Substitutions in a minibinder against a Streptomyces UBP-type domain-containing protein

The target was a UBP-type domain-containing protein from Streptomyces.

Target sequence: MTSPHGIDPAVPPSGTGCVECDAGGGWWFHLRRCAQCGHIGCCDDSPGKHATAHARDSGHPVIRSFEPGEAWFYDYETSEGYASGPPLAPPESHPVDQPTPGPAGRVPADWADRLG

Starting binder sequence: SKEIWKAIQEVAEEYYDSGEYEFNPHLKTRNQVRVIKKLKGDKELLLIVAGMNLVNFYELFEKALEEYKKRHQ

Folding the sequences together gives this model.
Amino acid sequence: MTSPHGIDPAVPPSGTGCVECDAGGGWWFHLRRCAQCGHIGCCDDSPGKHATAHARDSGHPVIRSFEPGEAWFYDYETSEGYASGPPLAPPESHPVDQPTPGPAGRVPADWADRLG
Amino acid sequence: SKEIWKAIQEVAEEYYDSGEYEFNPHLKTRNQVRVIKKLKGDKELLLIVAGMNLVNFYELFEKALEEYKKRHQ
């Protein structure tokens, strides 16, 4: 059978950083992975909020955390969170040694004031 | 550390008093952000909280929340 609605477990993540932040020179707090197409985008507490923008623009309703040690999913369509879900194609998270907030070299000194 | 624990307590108390008492995993990092904002000026503590695994963060957060509820029920 094909993937569950909004989830394609075979699709790998786009990379280890937020696609839009990398293209535009921005920075992120935490990262989210689109469970359908593998887009990596920054979370809603980040300046760019690119994971939410991607869900809106693509119509792909489900994200998974891309943070190490986290396995939760969130469905934008239903507004429900899930503690776990199907395993997705590796890697399941950004590297443990990748800085948070990130990436190195783009995070302003006053980053904590800019969250939210 | 004592500073992180105190910040977690303050955020948990504000969260309880706000009446927006729901646990949505997508919203769970918002309480980490609120803790970070309480820890003004100490870059090392900020990075420690920023990098905390959500499970470990919420073990402390829920302890603080339960302590507050017990005292103010």

All structures and outcomes here were computed rather than measured, with each effect judged by comparing predicted interfaces.

Round 1 tried L47F in the binder's third helix, and the predicted effect was strongly negative. Leu47 had rested against the target's Trp111, whereas the phenylalanine variant could not be placed on the target with confidence. A rigid aromatic ring may have been too bulky for the space beside the tryptophan.

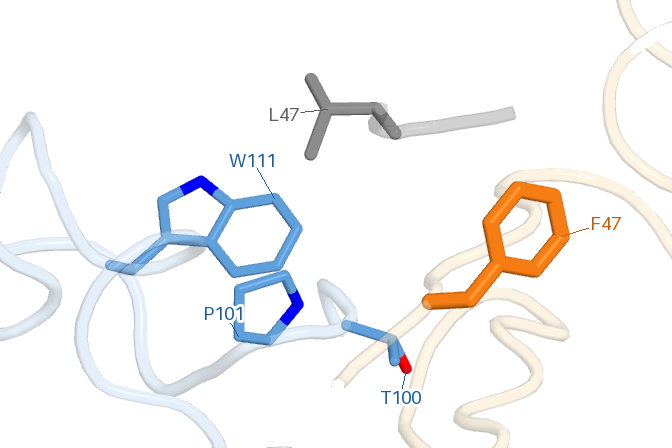
L47F overlaid on the earlier pose near target Thr100, Pro101 and Trp111, with the old side chain in gray, the new one in orange and target residues in blue. Throughout, dashed lines are the polar contacts of just the one model drawn; the discussion ignores those that don't recur across predictions.

In round 2, A50L ranked far lower than the working design. The binder's Ala50, also in the third helix, had touched target Thr100 and made a backbone hydrogen bond to target His30. Leucine left no reliable binding mode, perhaps because a backbone held so close to the target allowed little room for a side chain.

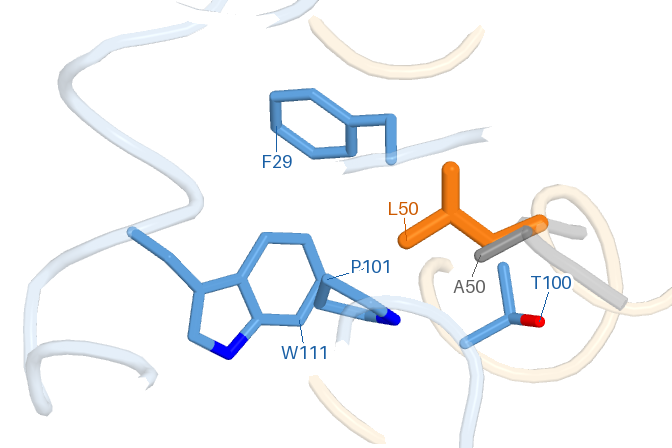
A50L with target Phe29, Thr100, Pro101 and Trp111.

Round 3 made A50Q, which was expected to hurt. The binder shifted, and its Gln50 lay against target Pro101 and Trp111 in place of the alanine's contacts with His30 and Thr100. Binder Gln32 picked up target Phe29 and His30, and binder Leu46 reached Ala112. In exchange, the binder lost the packing of its Asn24 on Tyr74 and its Leu47 on Trp111, along with the hydrogen bond from its Thr29 to Asp45. Making room for glutamine apparently cost more than it returned.

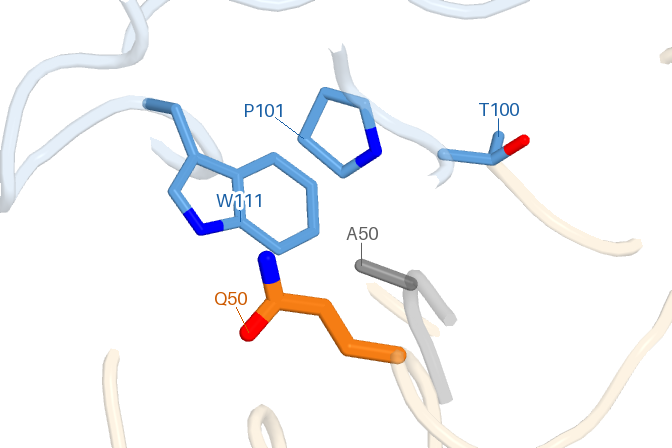
A50Q with the old binder overlaid on the new pose, beside target Thr100, Pro101 and Trp111.

With I36M in round 4, the modelled interaction got weaker. Ile36, in the binder's second helix, had sat in a hydrophobic patch formed by target Phe29, Trp111, Ala112 and Leu115. The variant's placement was uncertain, suggesting that flexible methionine filled this patch less well than compact, branched isoleucine.

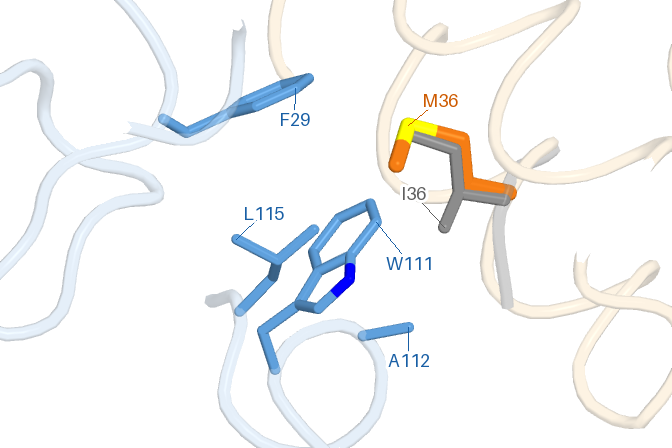
I36M among target Phe29, Trp111, Ala112 and Leu115.

The K37W variant of round 5 was expected to be a much weaker binder. The binder's Lys37 had lain along target Leu115 and hydrogen-bonded to its backbone. No dependable complex emerged with tryptophan, which probably could not reproduce the combination of a slender chain and a polar tip.

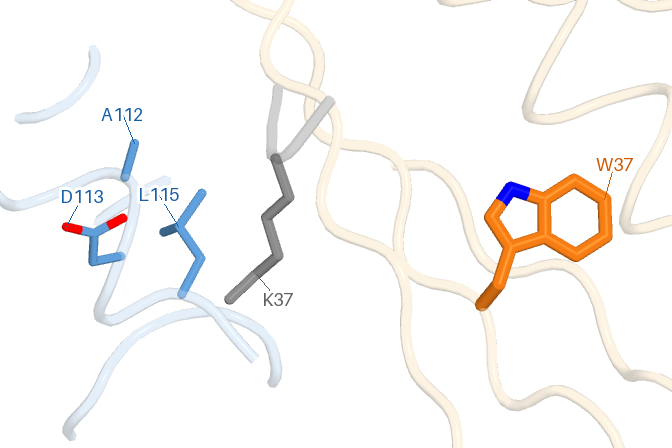
K37W superposed on the earlier pose, with target Ala112, Asp113 and Leu115.

Round 6 introduced A50V, and it ranked far lower. Where alanine had met target His30 and Thr100, valine gave no trustworthy arrangement. Even a modest addition of bulk, branching next to the backbone, seemed too much here.

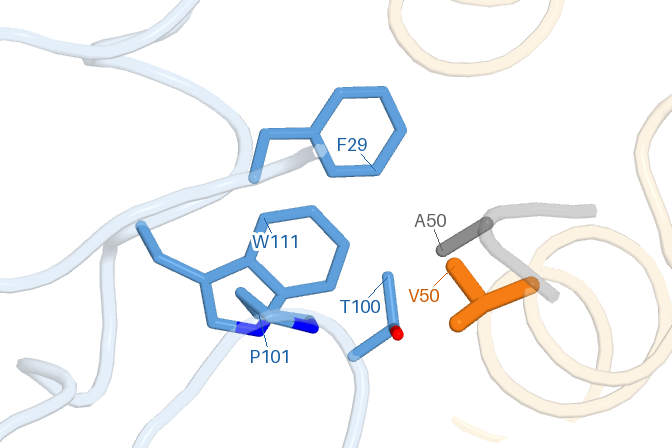
A50V beside target Phe29, Thr100, Pro101 and Trp111.

Round 7 combined K37S and A50P, with a large negative predicted effect. The original residues had made hydrogen bonds to target Leu115 and His30, respectively, and the variant had no well-defined docking position. Serine may have been too short to reach, and proline may have distorted the helix, but their effects could not be separated.

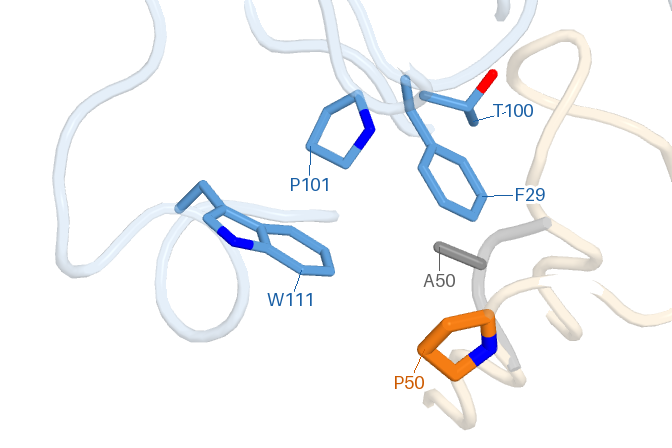
A50P laid over the earlier pose, near target Phe29, Thr100, Pro101 and Trp111.

L54R, in round 8, was expected to hurt badly. Leu54 in the binder's fourth helix had packed against target Glu70 and Trp72 while its backbone hydrogen-bonded to Glu70. Although arginine could in principle pair with that glutamate, the complex became uncertain. The site appeared to suit a compact hydrophobic side chain better than a long charged one.

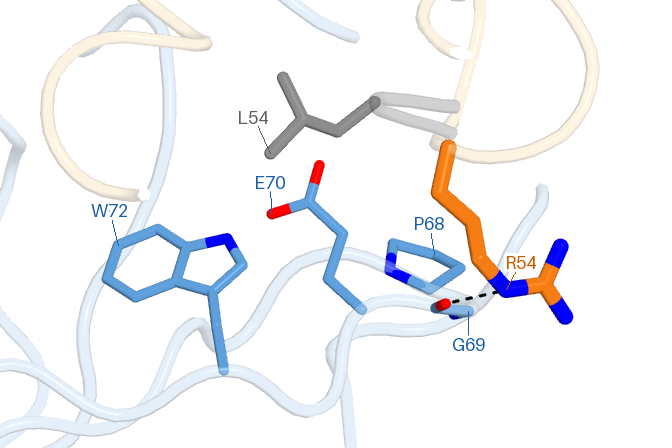
L54R with target Pro68, Gly69, Glu70 and Trp72.

In round 9, P25V made the modelled interaction far weaker. Pro25, early in the binder's second helix, had nestled against target Trp72 and Gly81, and the valine variant found no convincing fit. Proline rings pack well on aromatic faces and also restrain the backbone, so either property may have mattered.

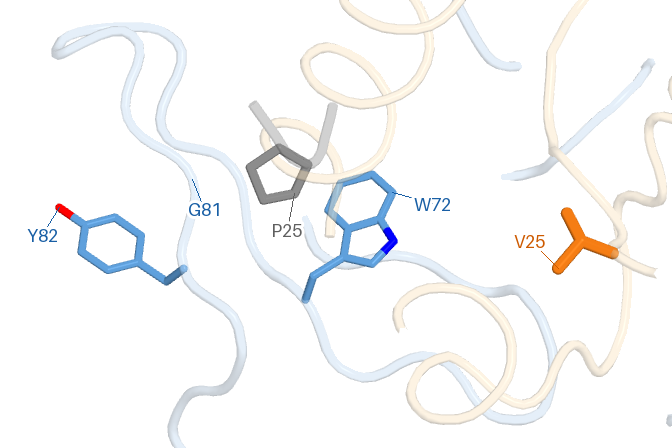
P25V overlaid on the earlier pose, with target Trp72, Gly81 and Tyr82.

Round 10 paired P25L with A50Y and ranked far lower. The prediction was too uncertain to show what replaced the proline's contacts with target Trp72 and Gly81, or the alanine's with His30 and Thr100. Both positions had already been sensitive to single substitutions, so either could have been responsible.

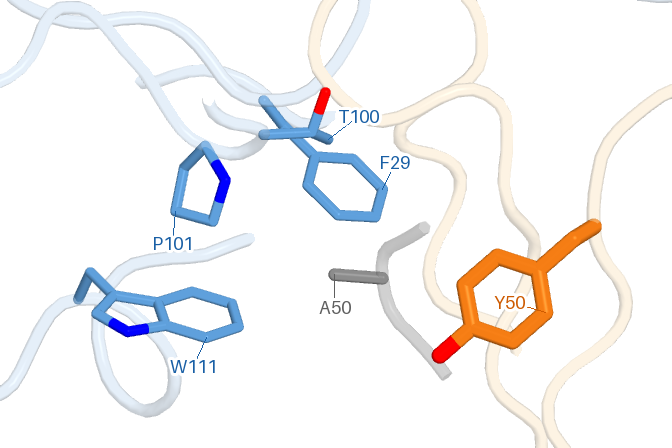
A50Y superposed on the earlier pose, beside target Phe29, Thr100, Pro101 and Trp111.

Round 11 tried Y21K, which was expected to help and was carried into the working design. Position 21 lay in a binder loop, and neither tyrosine nor lysine kept a consistent contact with the target. The contacts did not explain the gain.

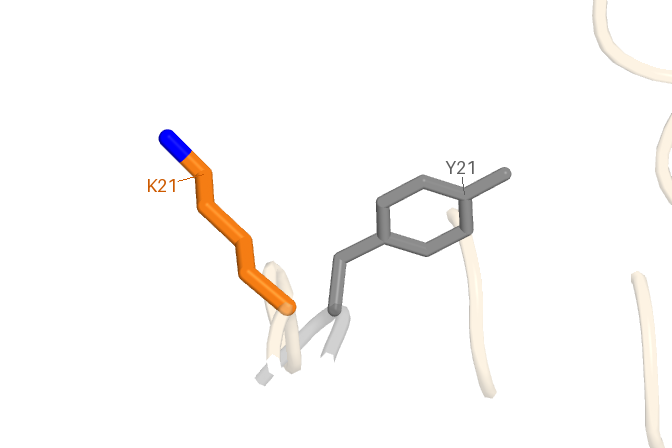
Y21K, with no target residue near enough to be drawn.

In round 12, L46R had a positive predicted effect and was kept alongside Y21K. Leu46 in the binder's third helix had touched only target Trp111. Arginine retained that contact, reached Ala112 and formed a salt bridge with target Asp113. Its aliphatic stem plausibly did the leucine's job while its charged end met an acid at the edge of the patch. Elsewhere, binder Arg30 gained a backbone hydrogen bond to target Asp45, binder Ala50 met Trp111, and binder Asn53 traded packing on target Glu70 for a hydrogen bond to the backbone of Pro68. The salt bridge may therefore have been only part of the benefit.

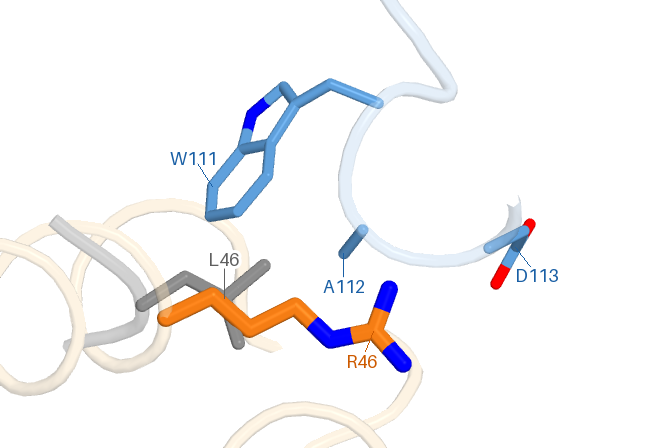
L46R with target Trp111, Ala112 and Asp113.

Round 13 applied A50Q to the updated working design, and the variant was expected to be a far weaker binder. Ala50 had been hydrogen-bonded through its backbone to target His30 and in contact with Trp111. This time glutamine produced no credible alternative pose, again consistent with a cramped site.

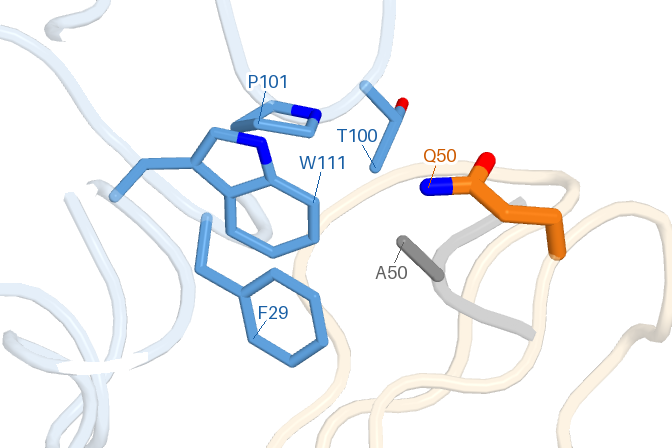
A50Q laid over the earlier pose, among target Phe29, Thr100, Pro101 and Trp111.

I36M came up again in round 14 and ranked far lower. Isoleucine had been contacting target Phe29, Trp111 and Leu115, and methionine once more left the binder's position in doubt. The substitutions gained since round 4 evidently did not relax the preference for isoleucine.

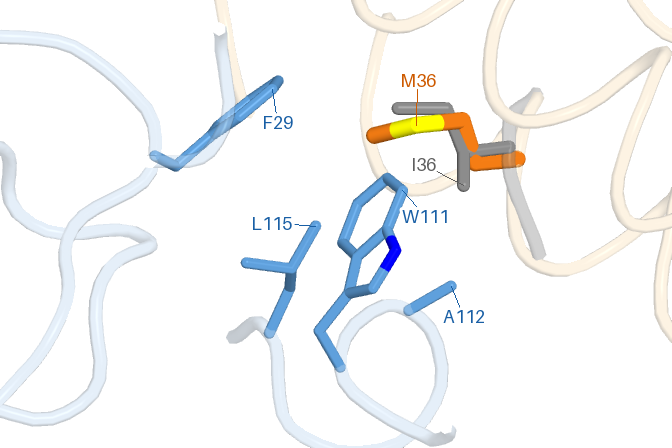
I36M next to target Phe29, Trp111, Ala112 and Leu115.

Round 15 combined T29S and L54I, and the modelled interaction got stronger, so both entered the working design. In the binder's second helix, Ser29 kept the threonine's hydrogen bond to target Asp45 but gave up its packing on target Phe29 and His30. Ile54 preserved both the leucine's packing on target Glu70 and its backbone hydrogen bond to that residue. Binder Ala50 gained contact with target Phe29, while binder Arg30 lost its backbone hydrogen bond to Asp45. These small changes of shape may have let the surfaces settle together better, though neither substitution was tested alone.

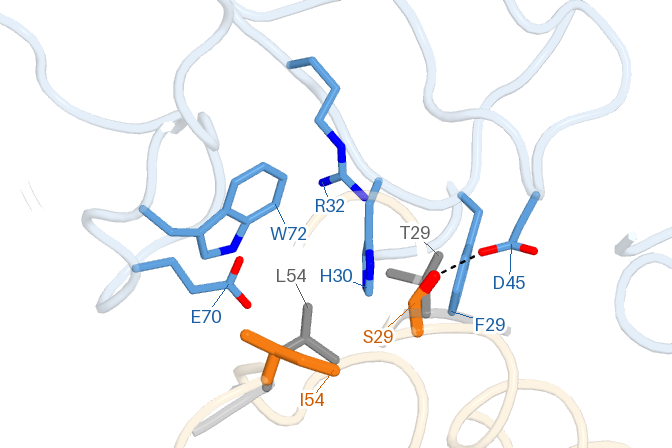
T29S and L54I with target Phe29, His30, Arg32, Asp45, Glu70 and Trp72.

For P25L with R30K in round 16, the predicted effect was strongly negative. The binder's Pro25 had still been seated on target Trp72 and Gly81, whereas its Arg30 had only grazed Asp45. The variant could not be docked reliably. Loss of the proline seemed the likelier cause, although this round did not isolate it.

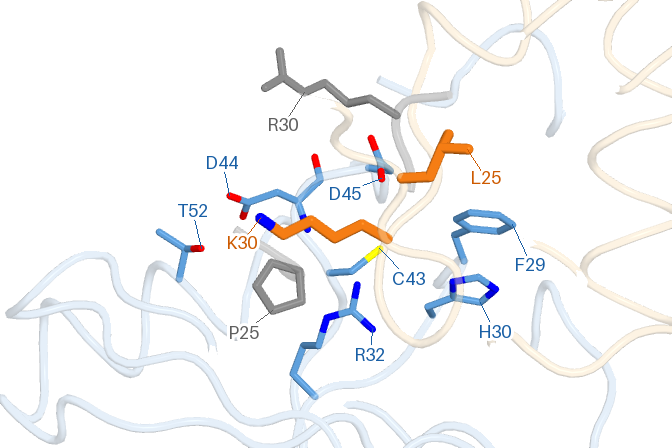
The P25L and R30K variant overlaid on the earlier pose, near target Phe29, His30, Arg32, Asp44 and Asp45.

Round 17 made L27S in the binder's second helix, and it ranked lower. Leu27 had just brushed target Asp44, and serine made no lasting contact. So small a difference hardly explained the result, though serine's lower helix propensity may have contributed.

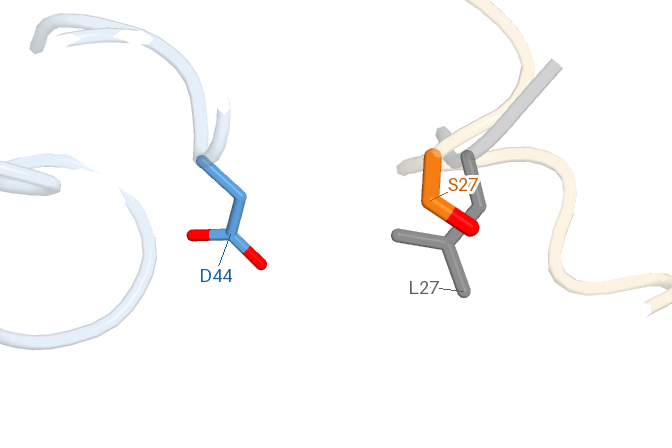
L27S beside target Asp44.

In round 18, P25L on its own was expected to hurt severely. The proline's fit against target Trp72 and Gly81 gave way to an uncertain complex. Leucine here was thus enough for a large drop without R30K, and together with P25V it suggested that hydrophobicity could not stand in for the proline ring.

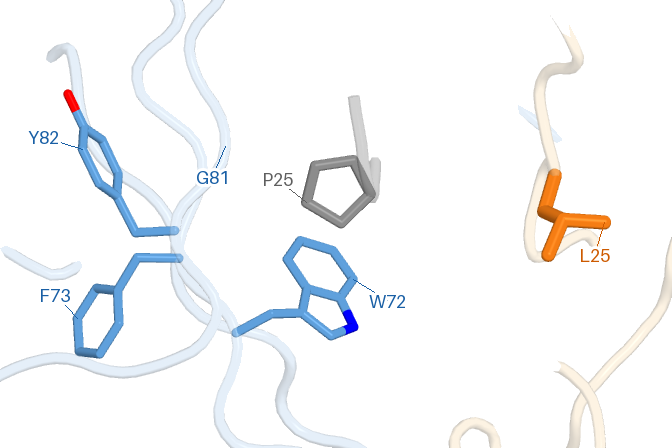
P25L superposed on the earlier pose, with target Trp72, Phe73, Gly81 and Tyr82.

The best design overall came from round 15 and carried Y21K, T29S, L46R and L54I. It ranked far higher than the starting design, and its interface was predicted with confidence.

Final binder sequence: SKEIWKAIQEVAEEYYDSGEKEFNPHLKSRNQVRVIKKLKGDKELRLIVAGMNIVNFYELFEKALEEYKKRHQ

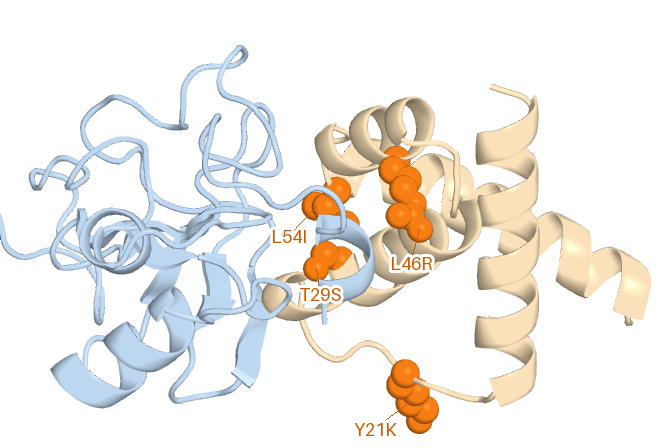
The final complex, with the target in pale blue, the binder in pale orange and side chains that differ from the start as orange spheres.

The predictions favored a binder that covered the target's Phe29, Trp111 and Leu115 with closely fitting aliphatic side chains, supplied by Val33, Ile36 and Leu47. At the edge of that patch they favored long, basic residues, with binder Lys37 bonding to the Leu115 backbone and binder Arg46 lying on Trp111 and Ala112, although the arginine's salt bridge was not seen in the final complex. Binder position 50, whose backbone bonded to target His30, did best as alanine.

Across the rest of the site, the favored binder had Pro25 against target Trp72, a small hydroxyl side chain at position 29 for target Asp45, and a branched hydrophobic residue at position 54 against target Glu70. Binder His26 hydrogen-bonded to target Asp44 amid Ile63, Trp72, Tyr74 and Tyr76, and binder Asn24 touched Tyr74, but these two, like Val33, were never varied. Away from the main contacts, lysine was preferred to tyrosine at binder position 21, and leucine to serine at 27. The predictions argued against enlarging the binder's Ala50, replacing its Pro25, or placing methionine at 36, bulky aromatic rings at 37 or 47, or arginine at 54.